# Substitutions in a minibinder against a phage coil containing protein

The target is the coil containing protein from unclassified Caudoviricetes.

Target sequence: MANNKTLLTAIERKRKQIARQRKKLKHAKSELDKDTARHEIARMETEMLNMQNQIKMNHAINSCRNVKIN

Starting binder: MSEEFKKQVKIVEEIIKKSDNADEIMFSYVEAMIIAQKQGISEEDEKVLDKLRKKVMKKVDIIEALEALKSKASN

Predicted structure:
């Protein structure tokens, strides 16, 4: 199971990759290049969301194991 | 920058100071990211998130180092 630190690093890398693809989409000259960029952005956004959800799931699991009353 | 995002940023900063739980700290940061994404992340929001990430990772590294020392002391 990937730990949260590794997940967060991957999330930040994916965010930068998405930004680069958005620039590609903005400057694309053919519909094929636009469609390729759109597909890559959608795929990477799904991957990033999955990693964000994994961190949320890990937190929920850890909260059950380490119940604290504040 | 939205009020919901500002509120979560303050929460993350407080958790960085108070918590010794690396997962809790990273979770609070991910919450801030998701709020920004839902409302359309701006350049200003990106700068705030980058500053928070640096503080989060610094604290997480400290927590992990302390946990490693504790594990050795128990053995």
């Amino acid at each position: 199971m990937a730990n949260n630190k590794t997940l967060l690093t991957a999330i930040e890398r994916k965010r930068k990759q998405i930004a680069r693809q958005r620039k590609k989409l903005k400057h694309a000259k053919s519909e094929l290049d636009k469609d390729t960029a759109r597909h890559e952005i959608a795929r990477m956004e799904t991957e990033m969301l999955n990693m964000q959800n994994q961190i949320k799931m890990n937190h929920a699991i850890n909260s059950c194991r380490n119940v604290k009353i504040n | 920058m939205s009020e919901e995002f500002k509120k979560q940023v303050k929460i993350v900063e407080e958790i960085i100071k108070k918590s010794d739980n690396a997962d809790e700290i990273m979770f609070s940061y991910v919450e801030a990211m998701i709020i920004a994404q839902k409302q359309g992340i701006s350049e200003e929001d990106e700068k705030v998130l980058d500053k928070l990430r640096k503080k989060v990772m610094k604290k997480v590294d400290i927590i992990e180092a302390l946990e490693a020392l504790k594990s050795k002391a128990s053995n």

Every structure and binding outcome here is a computational prediction rather than a measurement.

## 1. Met26Lys and Arg53Lys

What is the expected effect on binding of the binder substitutions Met26Lys and Arg53Lys?

They are expected to diminish it greatly. In the starting binder, Met26 on helix 2 rests against target Asn4, Lys5 and Leu8, while Arg53 on helix 3 forms a salt bridge with target Glu12. The mutant cannot be placed reliably on the target. A positive charge beside target Lys5 may be responsible, but neither substitution is tested alone. The starting design remains the reference, the best so far and the basis of the next mutant.

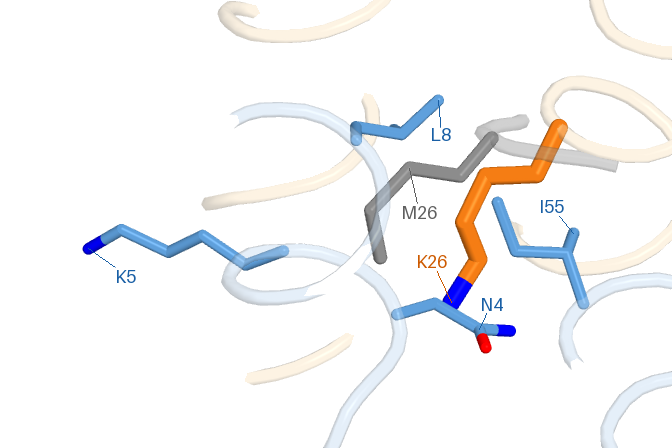
Met26Lys, with the old side chain gray, the new one orange, and target Asn4, Lys5, Leu8 and Ile55 blue. Each close-up shows one of several predicted models, with close polar atoms joined by dashes; the discussion ignores those that don't recur across predictions.

## 2. Phe27His

What happens to binding when the binder carries Phe27His?

Predicted binding improves. Both rings lie against target Lys56 and His59 from helix 2, so the contacts do not explain the gain, though a smaller, more polar ring may suit these polar neighbours. This mutant becomes the reference.

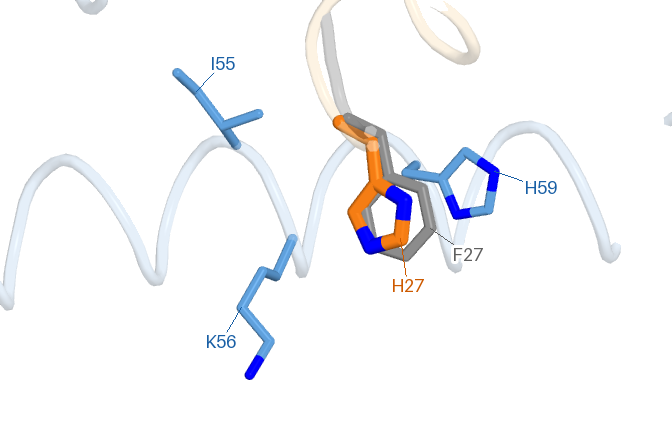
Phe27His beside target Ile55, Lys56 and His59.

## 3. Asp23Glu and Tyr29His

Are Asp23Glu and Tyr29His together a help, a hindrance, or neither?

A predicted hindrance. On helix 2, Asp23 hydrogen-bonds to target Asn4 and Asn62, whereas the longer glutamate engages only Asn4. His29 only grazes target Leu8, where tyrosine sits firmly, and binder Glu64 loses its packing against target Lys5. Either substitution could account for the decline, and neither is kept.

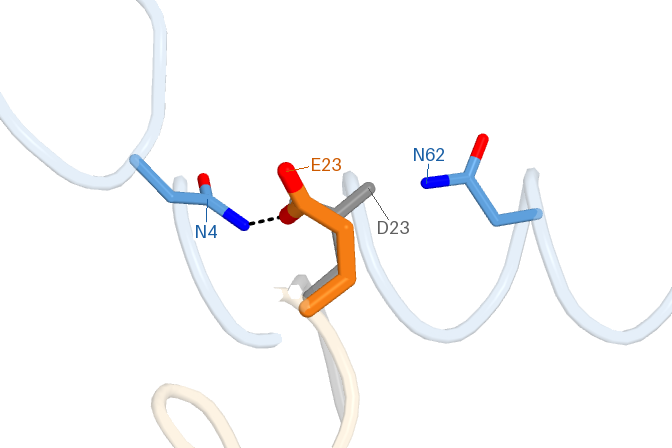
Asp23Glu with target Asn4 and Asn62.

## 4. Met33Gln and Ser74Asn

Do Met33Gln and Ser74Asn weaken the interaction?

No, the modelled interaction tightens. Position 33 on helix 2 trades nonpolar contact with target Ile11 for hydrogen bonds to target Glu12 and Gln52. Binder Tyr29, Glu31 and Leu49 gain contacts with target Glu12, Lys56 and Arg15, respectively, although some packing around target Lys5 is lost. Binder position 74 has no lasting contact, so Gln33 is the likelier cause, though it is not isolated. Both substitutions enter the reference.

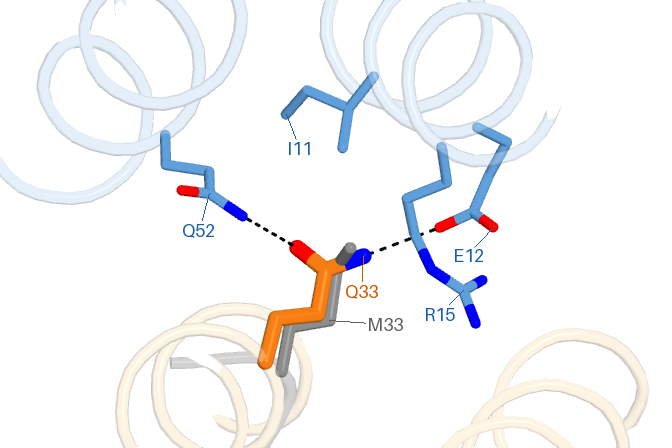
Met33Gln among target Ile11, Glu12, Arg15 and Gln52.

## 5. Glu64Trp

How is Glu64Trp expected to affect binding?

It is expected to diminish binding sharply. Glu64 on helix 3 forms a salt bridge with target Lys5, and tryptophan can lean on that lysine but cannot balance its charge. Binder Met57 also loses contact with that lysine, and binder Leu49 with target Arg15. Charge appears more useful here than bulk, and Glu64 stays.

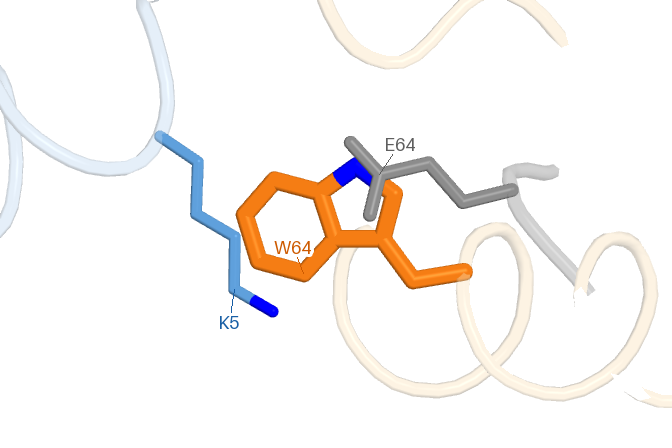
Glu64Trp next to target Lys5.

## 6. Met26Trp and Ile41Gln

What becomes of binding with Met26Trp and Ile41Gln?

Predicted binding deteriorates greatly. Like methionine, Trp26 meets target Asn4, Lys5 and Leu8, and position 41 in the binder's loop only brushes the target before and after. Target Glu12 gains a salt bridge with binder Arg53 but loses packing with binder Tyr29. These shifts hardly explain so large a drop, though a rigid indole may fit less well than flexible methionine. The reference is unchanged.

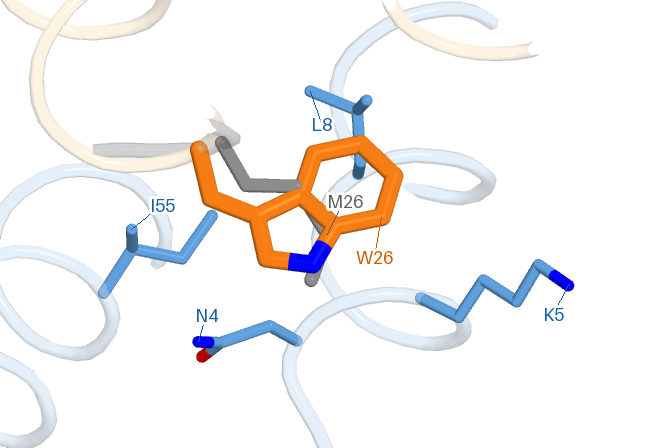
Met26Trp with target Asn4, Lys5, Leu8 and Ile55.

## 7. Glu43Asp and Arg53Ser

What is the verdict on Glu43Asp with Arg53Ser: help, hindrance, or neither?

A help, by prediction. Both lie on helix 3, where position 43 makes no persistent contact. In the reference, Arg53 lies against target Glu12, while serine hydrogen-bonds to it. A small neutral donor may suit a glutamate that has positive target Arg15 nearby, although the substitutions are not tested separately. Both are carried forward.

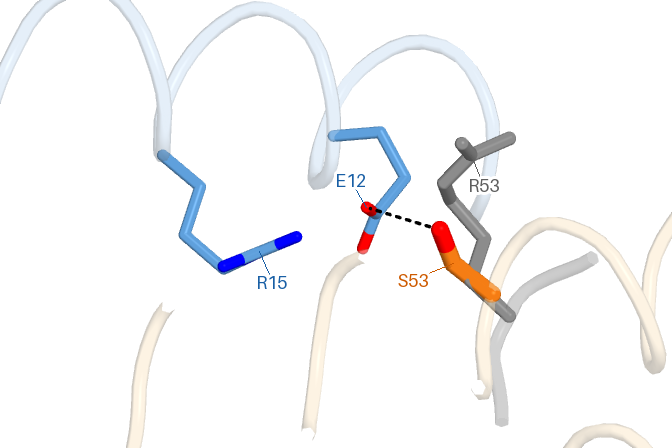
Arg53Ser near target Glu12 and Arg15.

## 8. Ile34Leu and Glu46Asp

Is the interaction weakened by Ile34Leu and Glu46Asp?

No, the computed interaction is essentially unaffected. Leu34 on helix 2 keeps the contact with target Gln52 and also reaches Lys56. Asp46 on helix 3 retains the salt bridge to target Arg15 and adds a backbone hydrogen bond to it. Extra contacts need not bring a gain, and the reference stands.

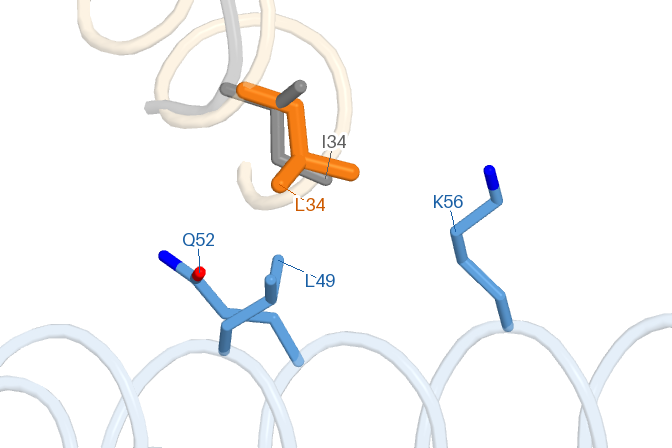
Ile34Leu beside target Leu49, Gln52 and Lys56.

## 9. Asp61Glu

What effect on binding is expected from Asp61Glu?

Essentially none is expected. Either acid at this helix 3 position forms a salt bridge with target Lys5, although binder Met57 slips off that lysine in the mutant. The site seems tolerant of length when the charge is preserved. Asp61 stays.

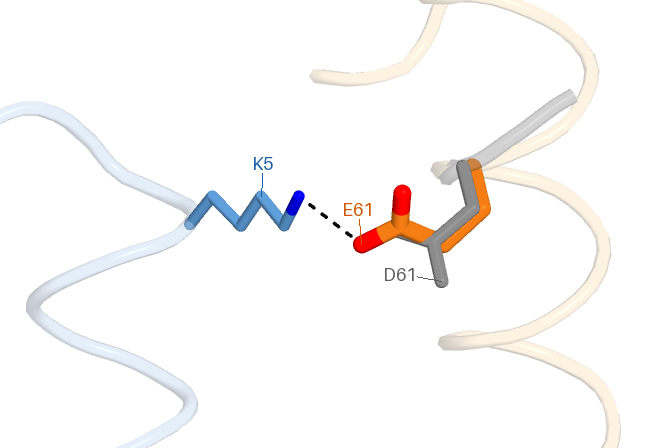
Asp61Glu with target Lys5.

## 10. Met26Glu and Tyr29Ser

What happens when the binder carries Met26Glu and Tyr29Ser?

Binding is predicted to deteriorate. Glu26 hydrogen-bonds to target Asn4 and still touches Leu8, but no longer packs against Lys5. Ser29 gives up tyrosine's contacts with target Leu8 and Glu12. Binder Gln33 also loses its bond to target Glu12, and binder Asp23 shifts from target Asn4 toward His59. Poorer nonpolar cover for target Leu8 is a plausible cause. Neither substitution is kept.

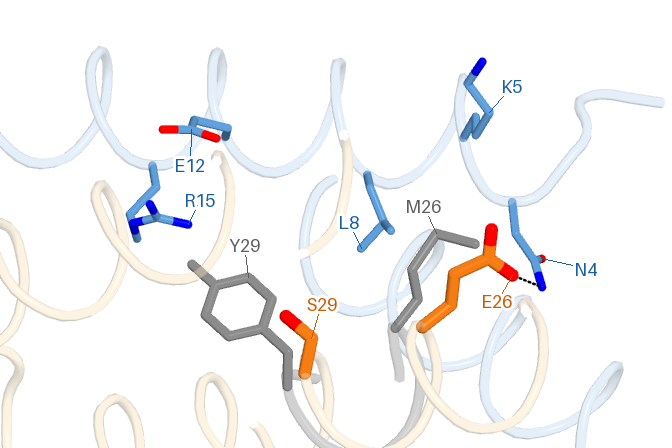
Met26Glu and Tyr29Ser with target Asn4, Lys5, Leu8, Glu12 and Arg15.

## 11. Glu46Asp

Does Glu46Asp alone help, hinder, or do neither?

Neither, according to the prediction. The salt bridge with target Arg15 persists, a backbone hydrogen bond joins it, and binder Ser53 settles against target Glu12. The charge pairing, which both acids supply, may be what matters. The reference keeps Glu46.

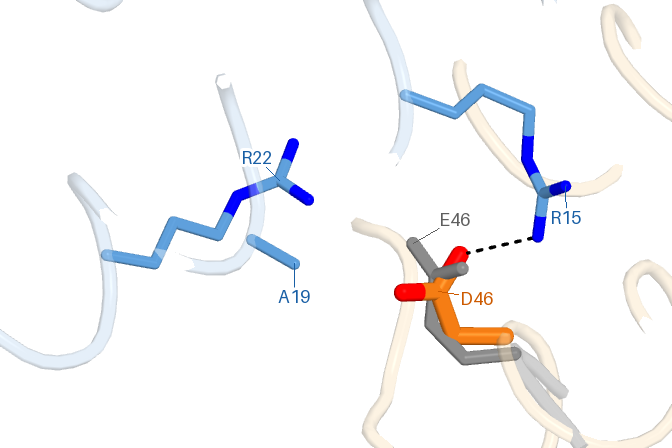
Glu46Asp near target Arg15, Ala19 and Arg22.

## 12. Gln33Asn and Ile41Leu

Do Gln33Asn and Ile41Leu weaken the interaction?

Yes, the modelled interaction weakens greatly. The shorter Asn33 hydrogen-bonds to target Arg15 instead of linking target Glu12 and Gln52. Leu41 in the loop presses against the same arginine, where isoleucine only skims target Arg22, and binder Asp50 loses its salt bridge to target Arg15. The missing link, the rearrangement around the arginine, or both may be responsible. The reference stands.

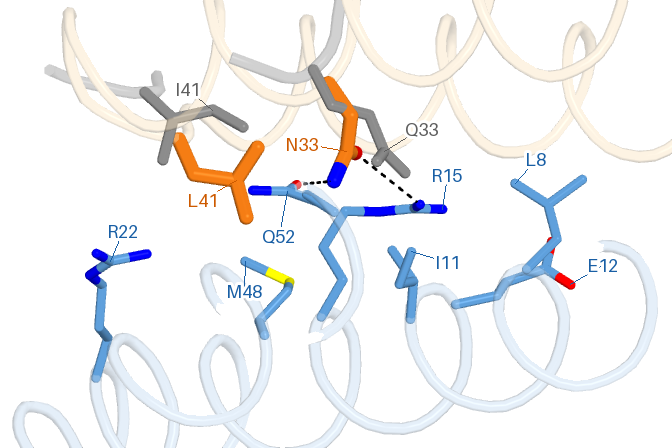
Gln33Asn and Ile41Leu amid target residues including Glu12, Arg15, Arg22 and Gln52.

## 13. Ile34Leu

What is Ile34Leu alone expected to do to binding?

It is expected to have no appreciable effect. Leucine preserves isoleucine's packing against target Gln52 and extends to Lys56, so these similar nonpolar side chains seem interchangeable here. Ile34 is retained.

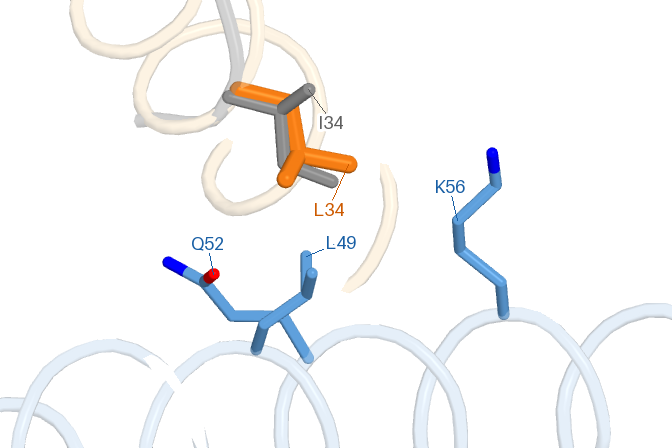
Ile34Leu with target Leu49, Gln52 and Lys56.

## 14. Ile25Val and Ala73Leu

How does binding respond to Ile25Val and Ala73Leu?

Predicted binding stays level. Neither position 25 on helix 2 nor position 73 on helix 3 engages the target consistently, before or after, which probably explains the indifference. Neither substitution is adopted.

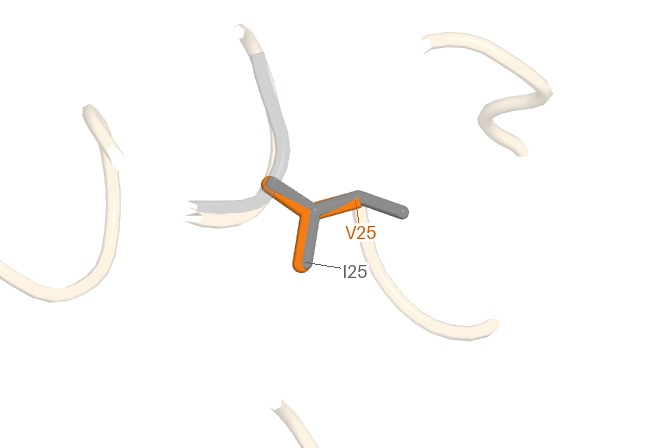
Ile25Val, with no target residue close enough to draw.

## 15. Leu66Lys

Is Leu66Lys a help, a hindrance, or neither?

Neither, in the model. This helix 3 position has no stable contact with the target as leucine or lysine, so the new charge presumably lies too far away to matter. The reference keeps Leu66.

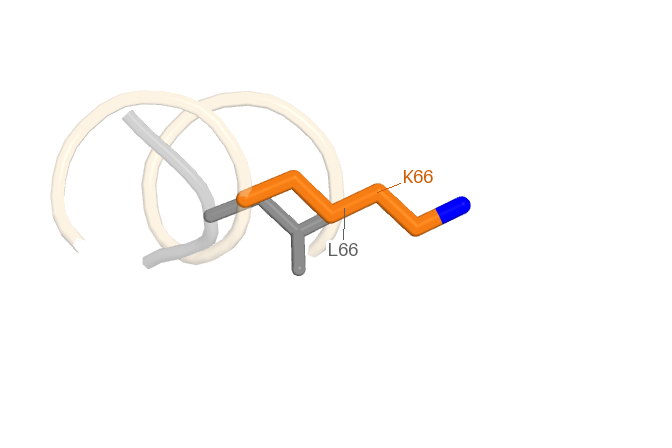
Leu66Lys, with no target residue near enough to show.

## 16. Ile34Glu and Gln37Asn

Does combining Ile34Glu and Gln37Asn weaken the interaction?

Yes, it is predicted to weaken. Glu34 gains a salt bridge with target Lys56 but leaves Gln52. Further along helix 2, Gln37 rests on target Met48 and hydrogen-bonds to Gln52, whereas the shorter asparagine scarcely reaches either. The new charge pair apparently cannot offset the looser hold around target Gln52. Both substitutions are dropped.

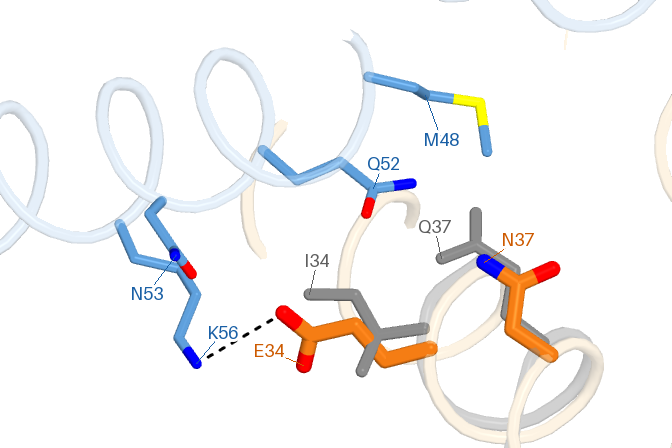
Ile34Glu and Gln37Asn with target Met48, Gln52, Asn53 and Lys56.

## 17. Glu46Asp and Lys59Arg

What is the expected effect of Glu46Asp with Lys59Arg?

Binding is expected to stay about the same. Asp46 again keeps the salt bridge to target Arg15 and adds a backbone hydrogen bond, while binder position 59 on helix 3 finds no steady partner as either residue. The reference is unchanged.

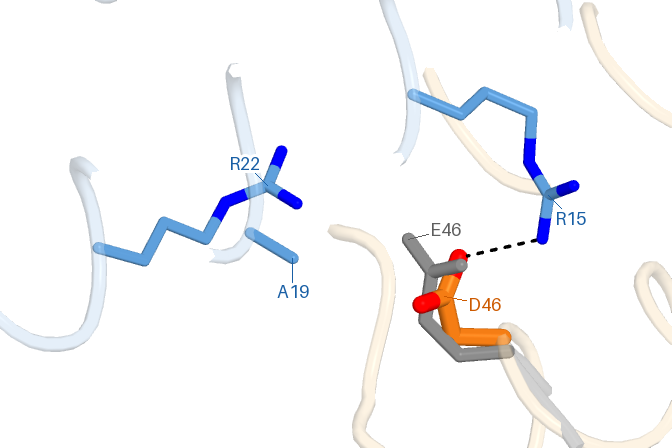
Glu46Asp beside target Arg15, Ala19 and Arg22.

## What this target wants from a binder

The best design overall is mutant 7, which carries Phe27His, Met33Gln, Glu43Asp, Arg53Ser and Ser74Asn. It is predicted to bind far better than the start, with a confidently modelled interface.

Final binder: MSEEFKKQVKIVEEIIKKSDNADEIMHSYVEAQIIAQKQGISDEDEKVLDKLSKKVMKKVDIIEALEALKSKANN

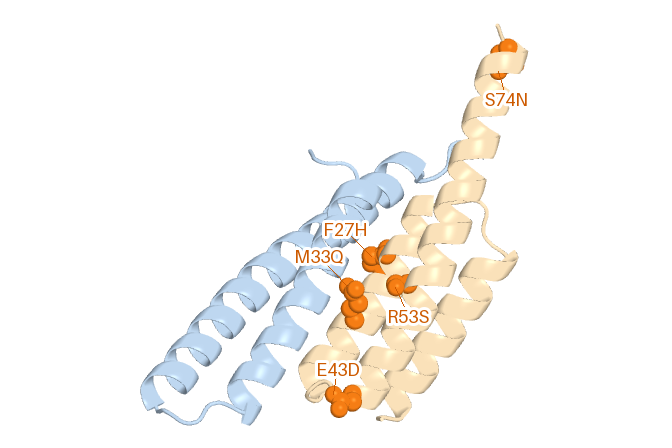
The final complex, with the target pale blue, the binder pale orange and side chains that differ from the start as orange spheres.

On binder helix 2, the predictions favor flexible, nonpolar Met26 and aromatic Tyr29 over target Leu8, short Asp23 between target Asn4 and Asn62, and histidine at 27 against target Lys56 and His59. Around target Gln52, they favor glutamines at binder positions 33 and 37, long enough to hydrogen-bond, alongside Val30 and either isoleucine or leucine at 34.

On helix 3, the favored design sets acids against positive charges: binder Asp61 and Glu64 face target Lys5, while binder Glu46 and Asp50 face target Arg15. Either acid serves at 46 and 61. Binder Leu49, Met57 and Val60 add packing, and small Ser53 hydrogen-bonds to target Glu12.

The predictions argue against replacing binder Glu64 with tryptophan. They also disfavor charge or a bulky ring at binder position 26, smaller residues at 29 and shorter amides at 33 and 37, although these warnings all come from paired substitutions.